The target is a PqqD family protein from the TACK group.

Target sequence: MLRVLPKKTVKEQIEEEIGYLFDEETGYVYELNETACKIWILAKDGLTDEEIIKRMFQEYAVDKAILERDVKDFLEKLMKYRLVEVIR

Starting nanobody, numbered sequentially along the chain: EVQLQASGGGLVQAGGSLRLSCAASGSSISRYGMAWYRQSPGKERELVAKSFGRYAIYADSVKGRFTISNDAAKNTVDLQMNSLKPEDTAVYYCNAEPIILLNSDDEGDDVWGQGTQVTVSS

Modelled complex:
């Protein structure tokens, strides 16, 4: 069970099908596709990875195993690029 | 492939102003984090400012004096330098950093323009 929140230095511009993150600490810019934007928004609301998967599975006609992989992979990339803090 | 051409350098007295311009071709600046760096003799190249969309960051040494601005229609990134000091003397370089795609492992390489000399006399 994994819960993350955006670092304070990360600014966002989220549109309907695409989003951008700008990290004021590094100046790097990151692009999020539509699925990533939805995961990002739910993570900001404080949902855990398991809660995000459950919420998105209820709303979208997707294979649950694929969704679980996509959510976990995305959260791992957010941590790799130091865009989030892990909370308990 | 984006190509960058920096211009606007010159000699100016302390307290003066200059505006540098970075013209991009081959691709839109909207696909990059755009930046200005500078390098003084005997020092490493250092960040001056970075921008994307409405967001910008600045080195502490230039905050309040320099302003980076993007113009997507002209495909340019400018650096307005006010209240110039002798320590701002450097070669200034424009840089385009590719946006990182979080859904893949692909990361592009930075592109650098030719430098433009700024000399601030006392």
């Amino acid at each position: 069970m994994l819960r993350v929140l955006p670092k304070k230095t990360v600014k966002e511009q989220i549109e309907e099908e695409i989003g951008y993150l700008f990290d004021e600490e590094t100046g790097y810019v990151y692009e999020l596709n539509e699925t990533a934007c939805k995961i990002w928004i739910l993570a900001k609301d404080g949902l855990t990875d398991e809660e995000i998967i459950k919420r998105m599975f209820q709303e979208y006609a997707v294979d649950k195993a694929i969704l679980e992989r996509d959510v976990k992979d995305f959260l791992e990339k957010l941590m790799k690029y130091r865009l989030v803090e892990v909370i308990r | 492939e984006v190509q960058l051409q920096a211009s606007g350098g010159g000699l100016v007295q302390a307290g003066g102003s200059l505006r540098l311009s970075c013209a991009a071709s081959g691709s839109s600046i909207s696909r990059y984090g755009m930046a200005w760096y500078r390098q003084s003799p005997g020092k490493e190249r250092e960040l001056v400012a970075k921008s994307f969309g409405r967001y910008a960051i600045y080195a502490d040494s230039v905050k309040g004096r320099f302003t980076i601005s993007n113009d997507a229609a002209k495909n340019t990134v400018d650096l307005q330098m006010n209240s110039l000091k002798p320590e701002d003397t450097a070669v200034y370089y424009c840089n385009a950093e590719p946006i990182i795609l979080l859904n893949s492992d692909d990361e592009g390489d930075d592109v650098w323009g030719q430098g433009t000399q700024v000399t601030v006399s006392s």

All structures and binding outcomes here come from computation, not measurement.

## Round 1: F52->D/I100->W

The binder's F52, in CDR2, lay against target strand residues Y20, F22 and V29. I100, in CDR3, contacted the target's Y28, Y30 and Y81, and its backbone hydrogen-bonded to V29 and E31. The mutations were predicted to diminish binding sharply, and no reliable pose emerged. A charge on a hydrophobic patch or excess bulk among the tyrosines could each have been responsible.

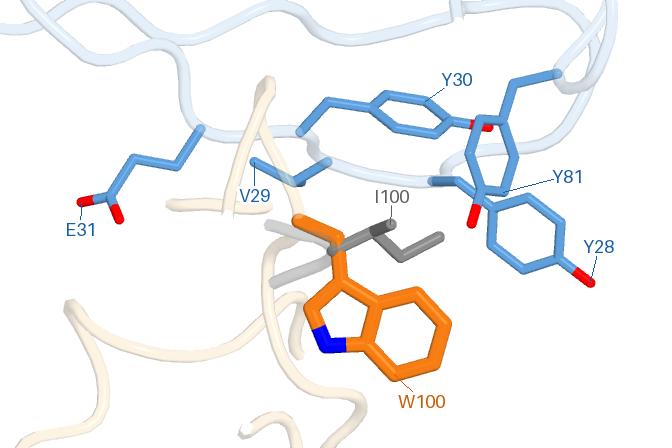
I100->W laid onto the earlier pose near target Y28, Y30 and Y81, with the old side chain gray, the new orange and the target blue. Dashes in these pictures mark polar contacts in a single prediction; the discussion ignores those that don't recur across predictions.

## Round 2: G33->K/L101->Y

G33, in CDR1, grazed the target's V29, while L101 in CDR3 rested on target E31. This variant ranked far lower and could not be placed with confidence. Lysine may have needed more room than the glycine site offered, though the tyrosine could also have contributed.

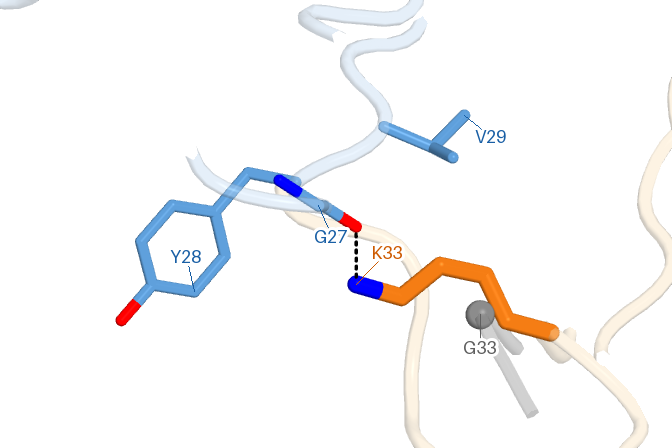
G33->K beside target G27, Y28 and V29.

## Round 3: G33->Q/I100->L

These mutations replaced the glycine near target V29 and the isoleucine among the target's tyrosines. The complex was predicted to be greatly destabilized, with no dependable pose. Glutamine added bulk, while leucine removed the beta-branching that suits an extended backbone. Either might have mattered.

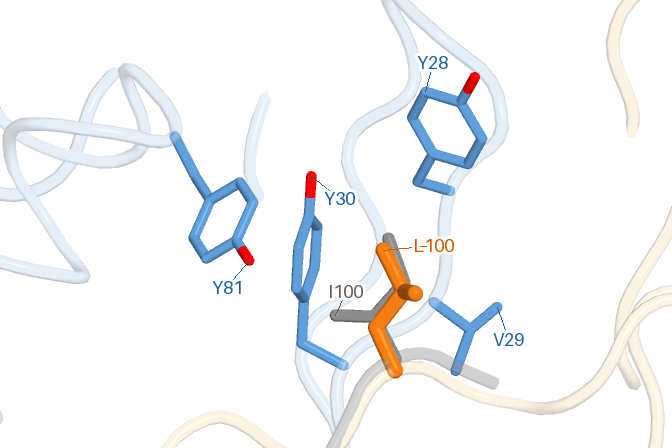
I100->L among target Y28, V29, Y30 and Y81.

## Round 4: F52->W/L102->Y

F52 covered the target's strand patch. L102, in CDR3, sat between target strand residues Y30 and L32, helix residues F74 and Y81, and loop residue L83; its backbone hydrogen-bonded to E31 and K77. The modelled interface deteriorated severely, leaving the pose uncertain. Either larger ring may have fitted poorly, and tyrosine brought a hydroxyl to a largely hydrophobic pocket.

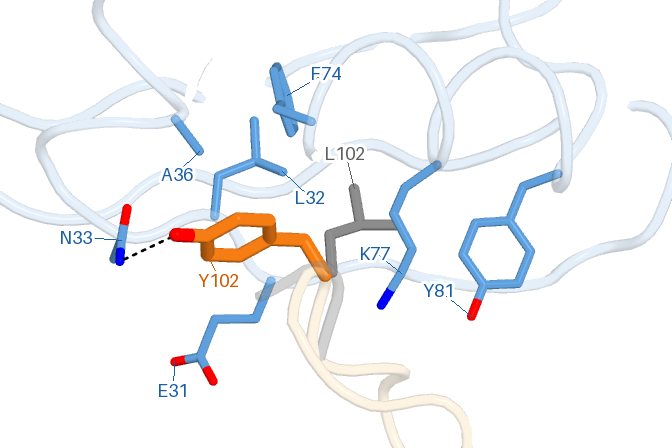
L102->Y near target L32, F74, K77 and Y81.

## Round 5: F52->P/I100->S

Both original residues made hydrophobic contacts, F52 around target F22 and I100 around target Y30. The design ranked far below the reference, still the starting nanobody, and had no trustworthy pose. Both replacements offered less nonpolar surface, and proline may have distorted CDR2.

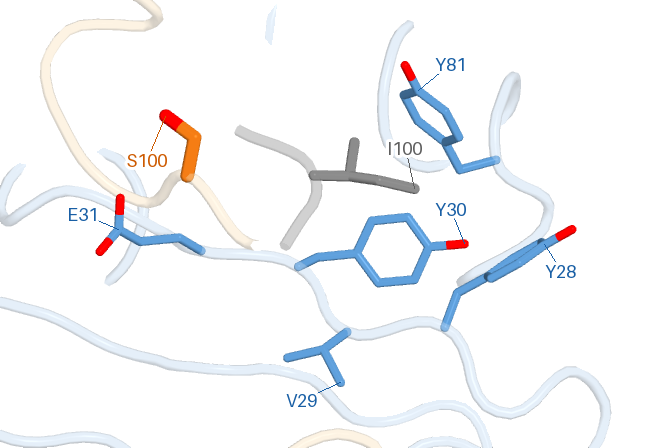
I100->S laid onto the earlier pose near target Y28, Y30 and Y81.

## Round 6: K50->P/I100->M

K50, in CDR2, touched the target's G27, and I100 met its tyrosines. Predicted binding fell steeply, with no clear docking arrangement. Proline could have disrupted the binder's backbone, or flexible methionine could have been a poor substitute for isoleucine.

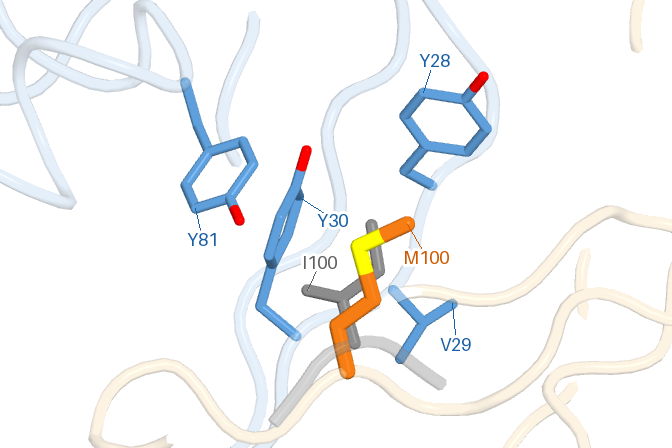
I100->M near target Y28, V29, Y30 and Y81.

## Round 7: I100->V/L102->G/N103->M/S104->V

In this CDR3 stretch, I100 and L102 supplied hydrophobic contacts, N103 touched target N33, and the S104 backbone hydrogen-bonded to target K77. The variant ranked far lower, without a credible pose. Emptying the pocket with glycine was a plausible cause, but was not tested alone.

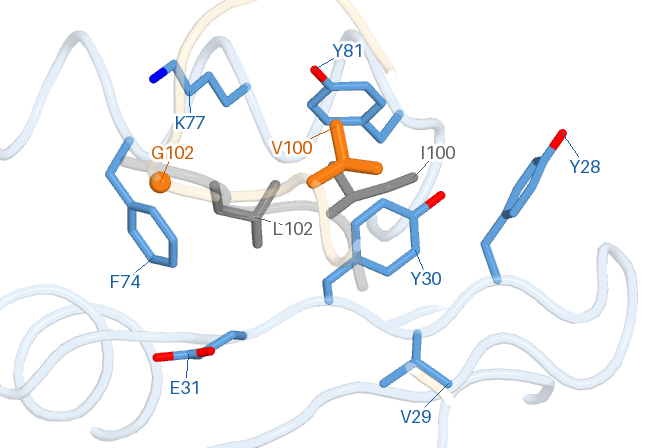
L102->G and I100->V near target Y28, Y30, F74 and Y81.

## Round 8: L102->I/N103->D

L102 occupied the target's strand-helix pocket, with N103 against target N33. The mutations were predicted to boost binding, and this design became the reference.

I102 kept target L32, F74 and Y81 but lost the leucine's other contacts. The D103 backbone hydrogen-bonded to target K77, and the binder's D105 gained a salt bridge with K80, while hydrogen bonds from binder S104 and E107 disappeared. Extra negative charge may have suited the helix lysines, although neither mutation was isolated.

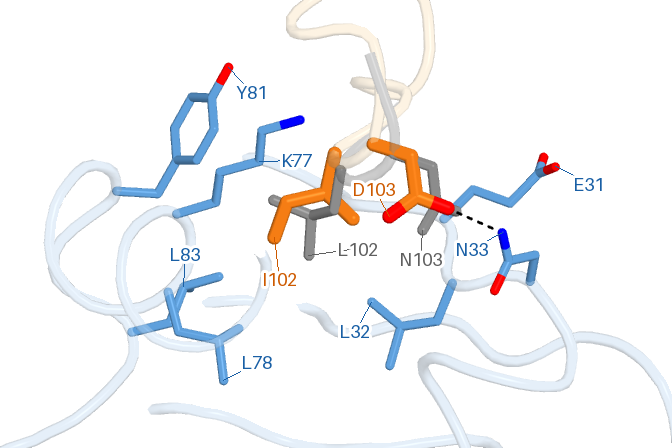
L102->I and N103->D near target L32, N33, K77 and Y81.

## Round 9: G33->A/Y55->F

G33 lay at the edge of target V29. Y55, in CDR2, contacted target K11 and F22 and hydrogen-bonded to the E12 backbone. The modelled interface improved greatly, and both mutations were carried into the new reference.

A33 still only brushed V29. F55 gave up the hydrogen bond but lay against K11, E12, Q13 and F22, and the binder's I102 regained its backbone bond to E31. Without a hydroxyl, the ring may have settled more fully onto the strands. Alanine may have steadied CDR1 without the crowding suspected for larger residues.

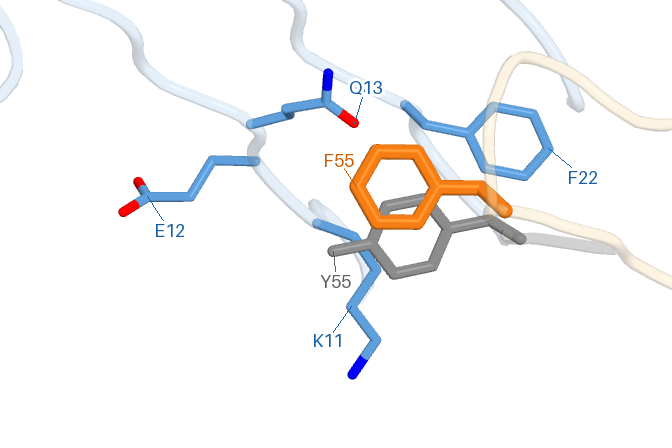
Y55->F against target K11, E12, Q13 and F22.

## Round 10: I57->L/E97->A/I100->R/D103->S

I57, in CDR2, touched target F22 and E24. In CDR3, E97 met target Y28, I100 met the tyrosines, and D103 hydrogen-bonded to N33 and K77. Together the mutations were predicted to destabilize the complex markedly.

L57 kept its contacts, but A97 lost Y28 and S103 lost N33. R100 preserved the backbone pairing and hydrogen-bonded to Y28, yet no longer touched Y81. These losses probably outweighed that bond and a new contact between binder I102 and target Y30.

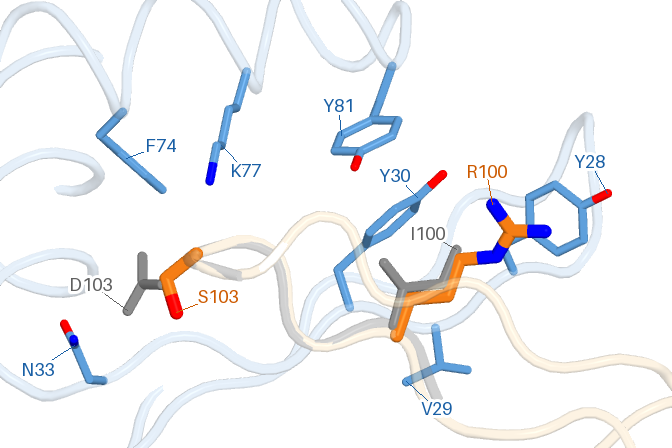
I100->R and D103->S near target Y28, Y30, N33 and K77.

## Round 11: R31->P/A56->V/L101->P/D105->Y

The binder's R31, in CDR1, had no consistent contact, and A56 in CDR2 skimmed target F22. L101 rested on target E31, while D105 formed a salt bridge with K80 and a hydrogen bond to Y81. The result ranked far lower.

P31 and V56 remained peripheral, and P101 largely withdrew from E31. Y105 traded its polar bonds for contact with K77, and binder I100 lost Y81. Despite added CDR2 contacts, the missing charge pair and a proline in the paired CDR3 segment were likely liabilities.

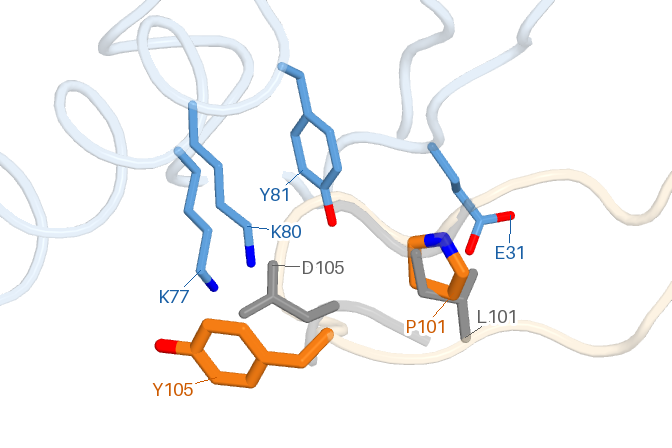
D105->Y and L101->P near target E31, K77, K80 and Y81.

## Round 12: K50->R/E97->L

K50 touched target G27 and hydrogen-bonded to its backbone, and E97 lay against target Y28. The modelled interface deteriorated.

R50 had no lasting contact, and L97 only grazed G27. The binder's F55 reached target E15 but lost K11, E12 and F22, which suggested that the nanobody had shifted at CDR2's expense.

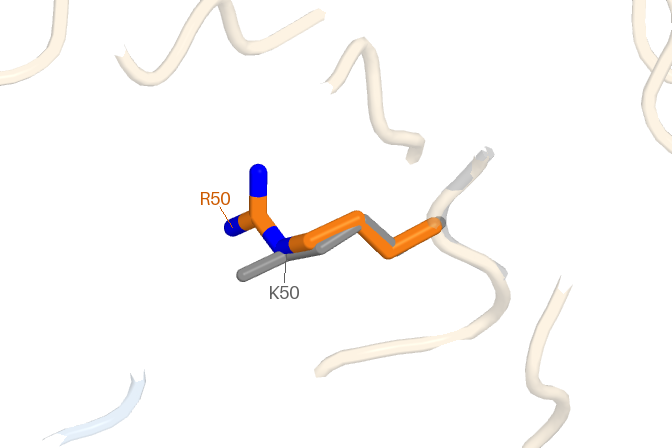
K50->R with the old binder laid onto the new pose and no target residue close enough to draw.

## Round 13: A33->L/F55->L

A33 sat just within reach of target V29, while F55 spanned target K11 to Q13 and F22. The mutations were predicted to diminish binding greatly, and no convincing pose remained. Leucine may have been too large at 33, like lysine and glutamine, or a poor replacement for the flat ring at 55.

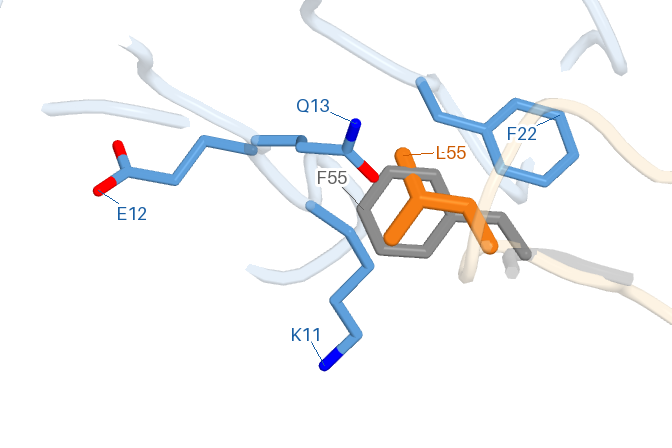
F55->L near target K11, E12, Q13 and F22.

## Round 14: K50->Q/F55->I/I102->F/E107->T

K50 bonded to target G27, F55 covered the strands, I102 filled the pocket, and E107 in CDR3 hydrogen-bonded to target Y81. This combination ranked far below the reference.

Q50 kept its bond and added F22, and F102 reached more of the pocket, including Y30, K77 and L78. However, I55 lost Q13, while T107 and binder I100 both lost Y81. The larger ring may have displaced neighbouring CDR3 residues, though the other mutations obscured the cause.

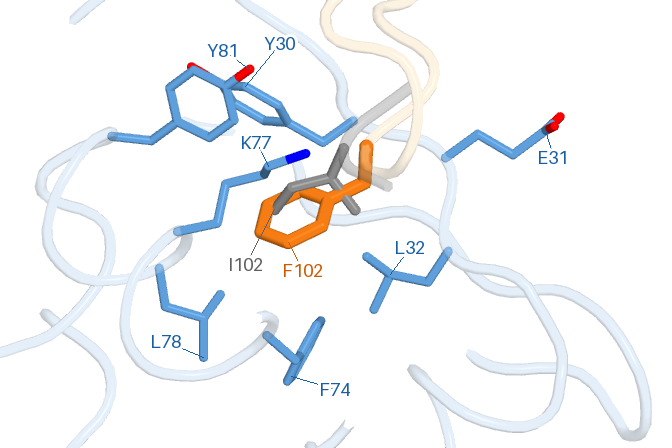
I102->F among target Y30, L32, F74, K77, L78 and Y81.

## Round 15: I100->P/E107->H

I100 joined tyrosine contacts to backbone pairing with target V29 and E31, and E107 hydrogen-bonded to target Y81. The complex was predicted to be less stable.

P100 lost the tyrosine contacts and the V29 bond, consistent with proline's lack of a backbone NH. H107 scarcely reached Y81, and binder D105 switched from target K80 to K77. Weaker strand pairing was a likely contributor.

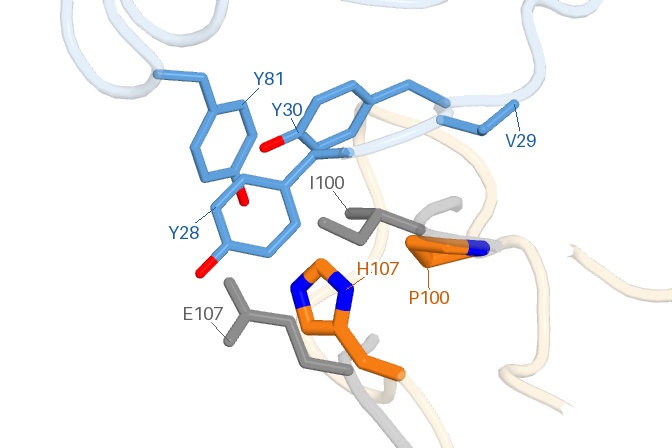
I100->P and E107->H near target Y28, V29, Y30 and Y81.

## Round 16: K50->R/R54->K/I57->L/E97->L

In CDR2, K50 bonded to target G27, R54 lightly touched Q13, and I57 met F22 and E24. E97 contacted target Y28. The design ranked higher and became the reference, with all these mutations retained.

Each new residue kept its predecessor's partners, although R50 lacked the hydrogen bond. Because K50->R/E97->L alone had ranked lower, adding R54->K/I57->L made the difference in this background. The contacts did not explain why.

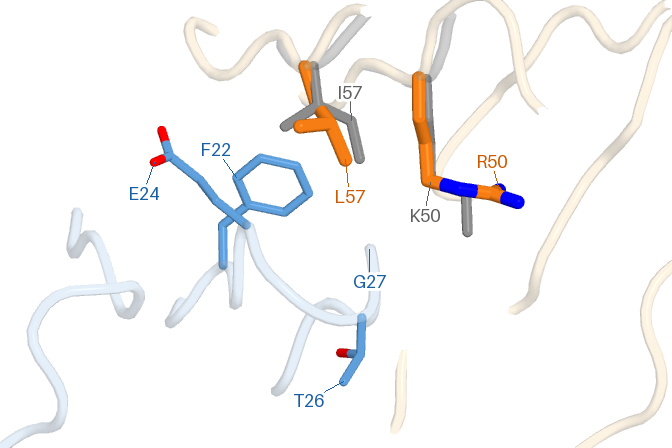
I57->L and K50->R near target F22, E24, T26 and G27.

## Round 17: F52->L/I100->V

F52 now contacted target Y20 and V29, and I100 retained its tyrosine contacts and backbone pairing. The modelled interface deteriorated drastically, and the pose became unreliable. Even these conservative mutations may have left too little surface or the wrong shape.

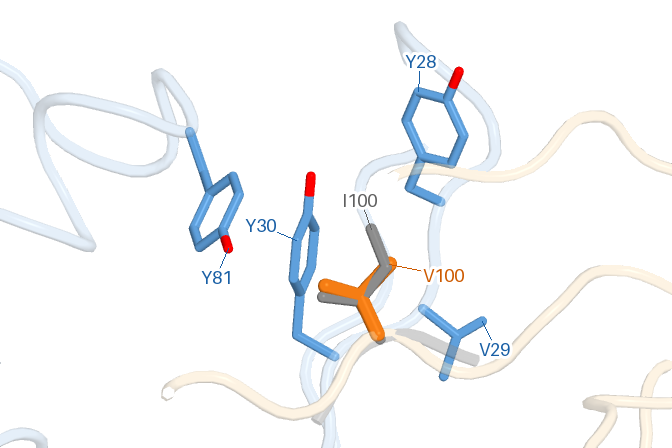
I100->V near target Y28, V29, Y30 and Y81.

## The best design and what the target wants

The round 16 design was best overall, ranking far above the start with a confidently predicted interface. It carried G33->A/K50->R/R54->K/Y55->F/I57->L/E97->L/L102->I/N103->D.

Final sequence: EVQLQASGGGLVQAGGSLRLSCAASGSSISRYAMAWYRQSPGKERELVARSFGKFALYADSVKGRFTISNDAAKNTVDLQMNSLKPEDTAVYYCNALPIILIDSDDEGDDVWGQGTQVTVSS

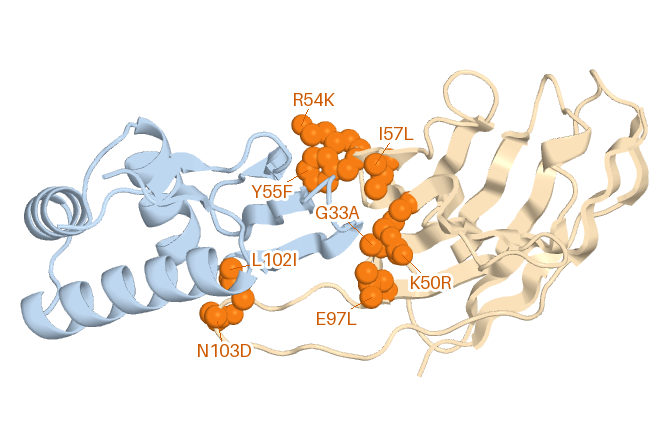
The whole final complex, with the target pale blue, the binder pale orange and side chains differing from the start as orange spheres.

The predictions favor a CDR3 whose backbone pairs with target V29 and E31, with isoleucine at binder position 100 against the tyrosines and at 102 in the pocket lined by L32, F74 and Y81. They also favor acidic residues at binder 103, 105 and 107, near target N33, K77, K80 and Y81.

In CDR2, the preferred designs had phenylalanine at 52 over target Y20 and V29, phenylalanine at 55 over K11 to Q13 and F22, and an aliphatic residue at 57. Binder position 33 was best kept small, and R50 and L97 were favored only alongside K54 and L57.

The predictions argue against replacing F52 or I100, adding bulk at 33, putting glycine or an aromatic ring at 102, and introducing proline into the paired CDR3 segment. Every round combined mutations, so these preferences for individual positions remain inferences.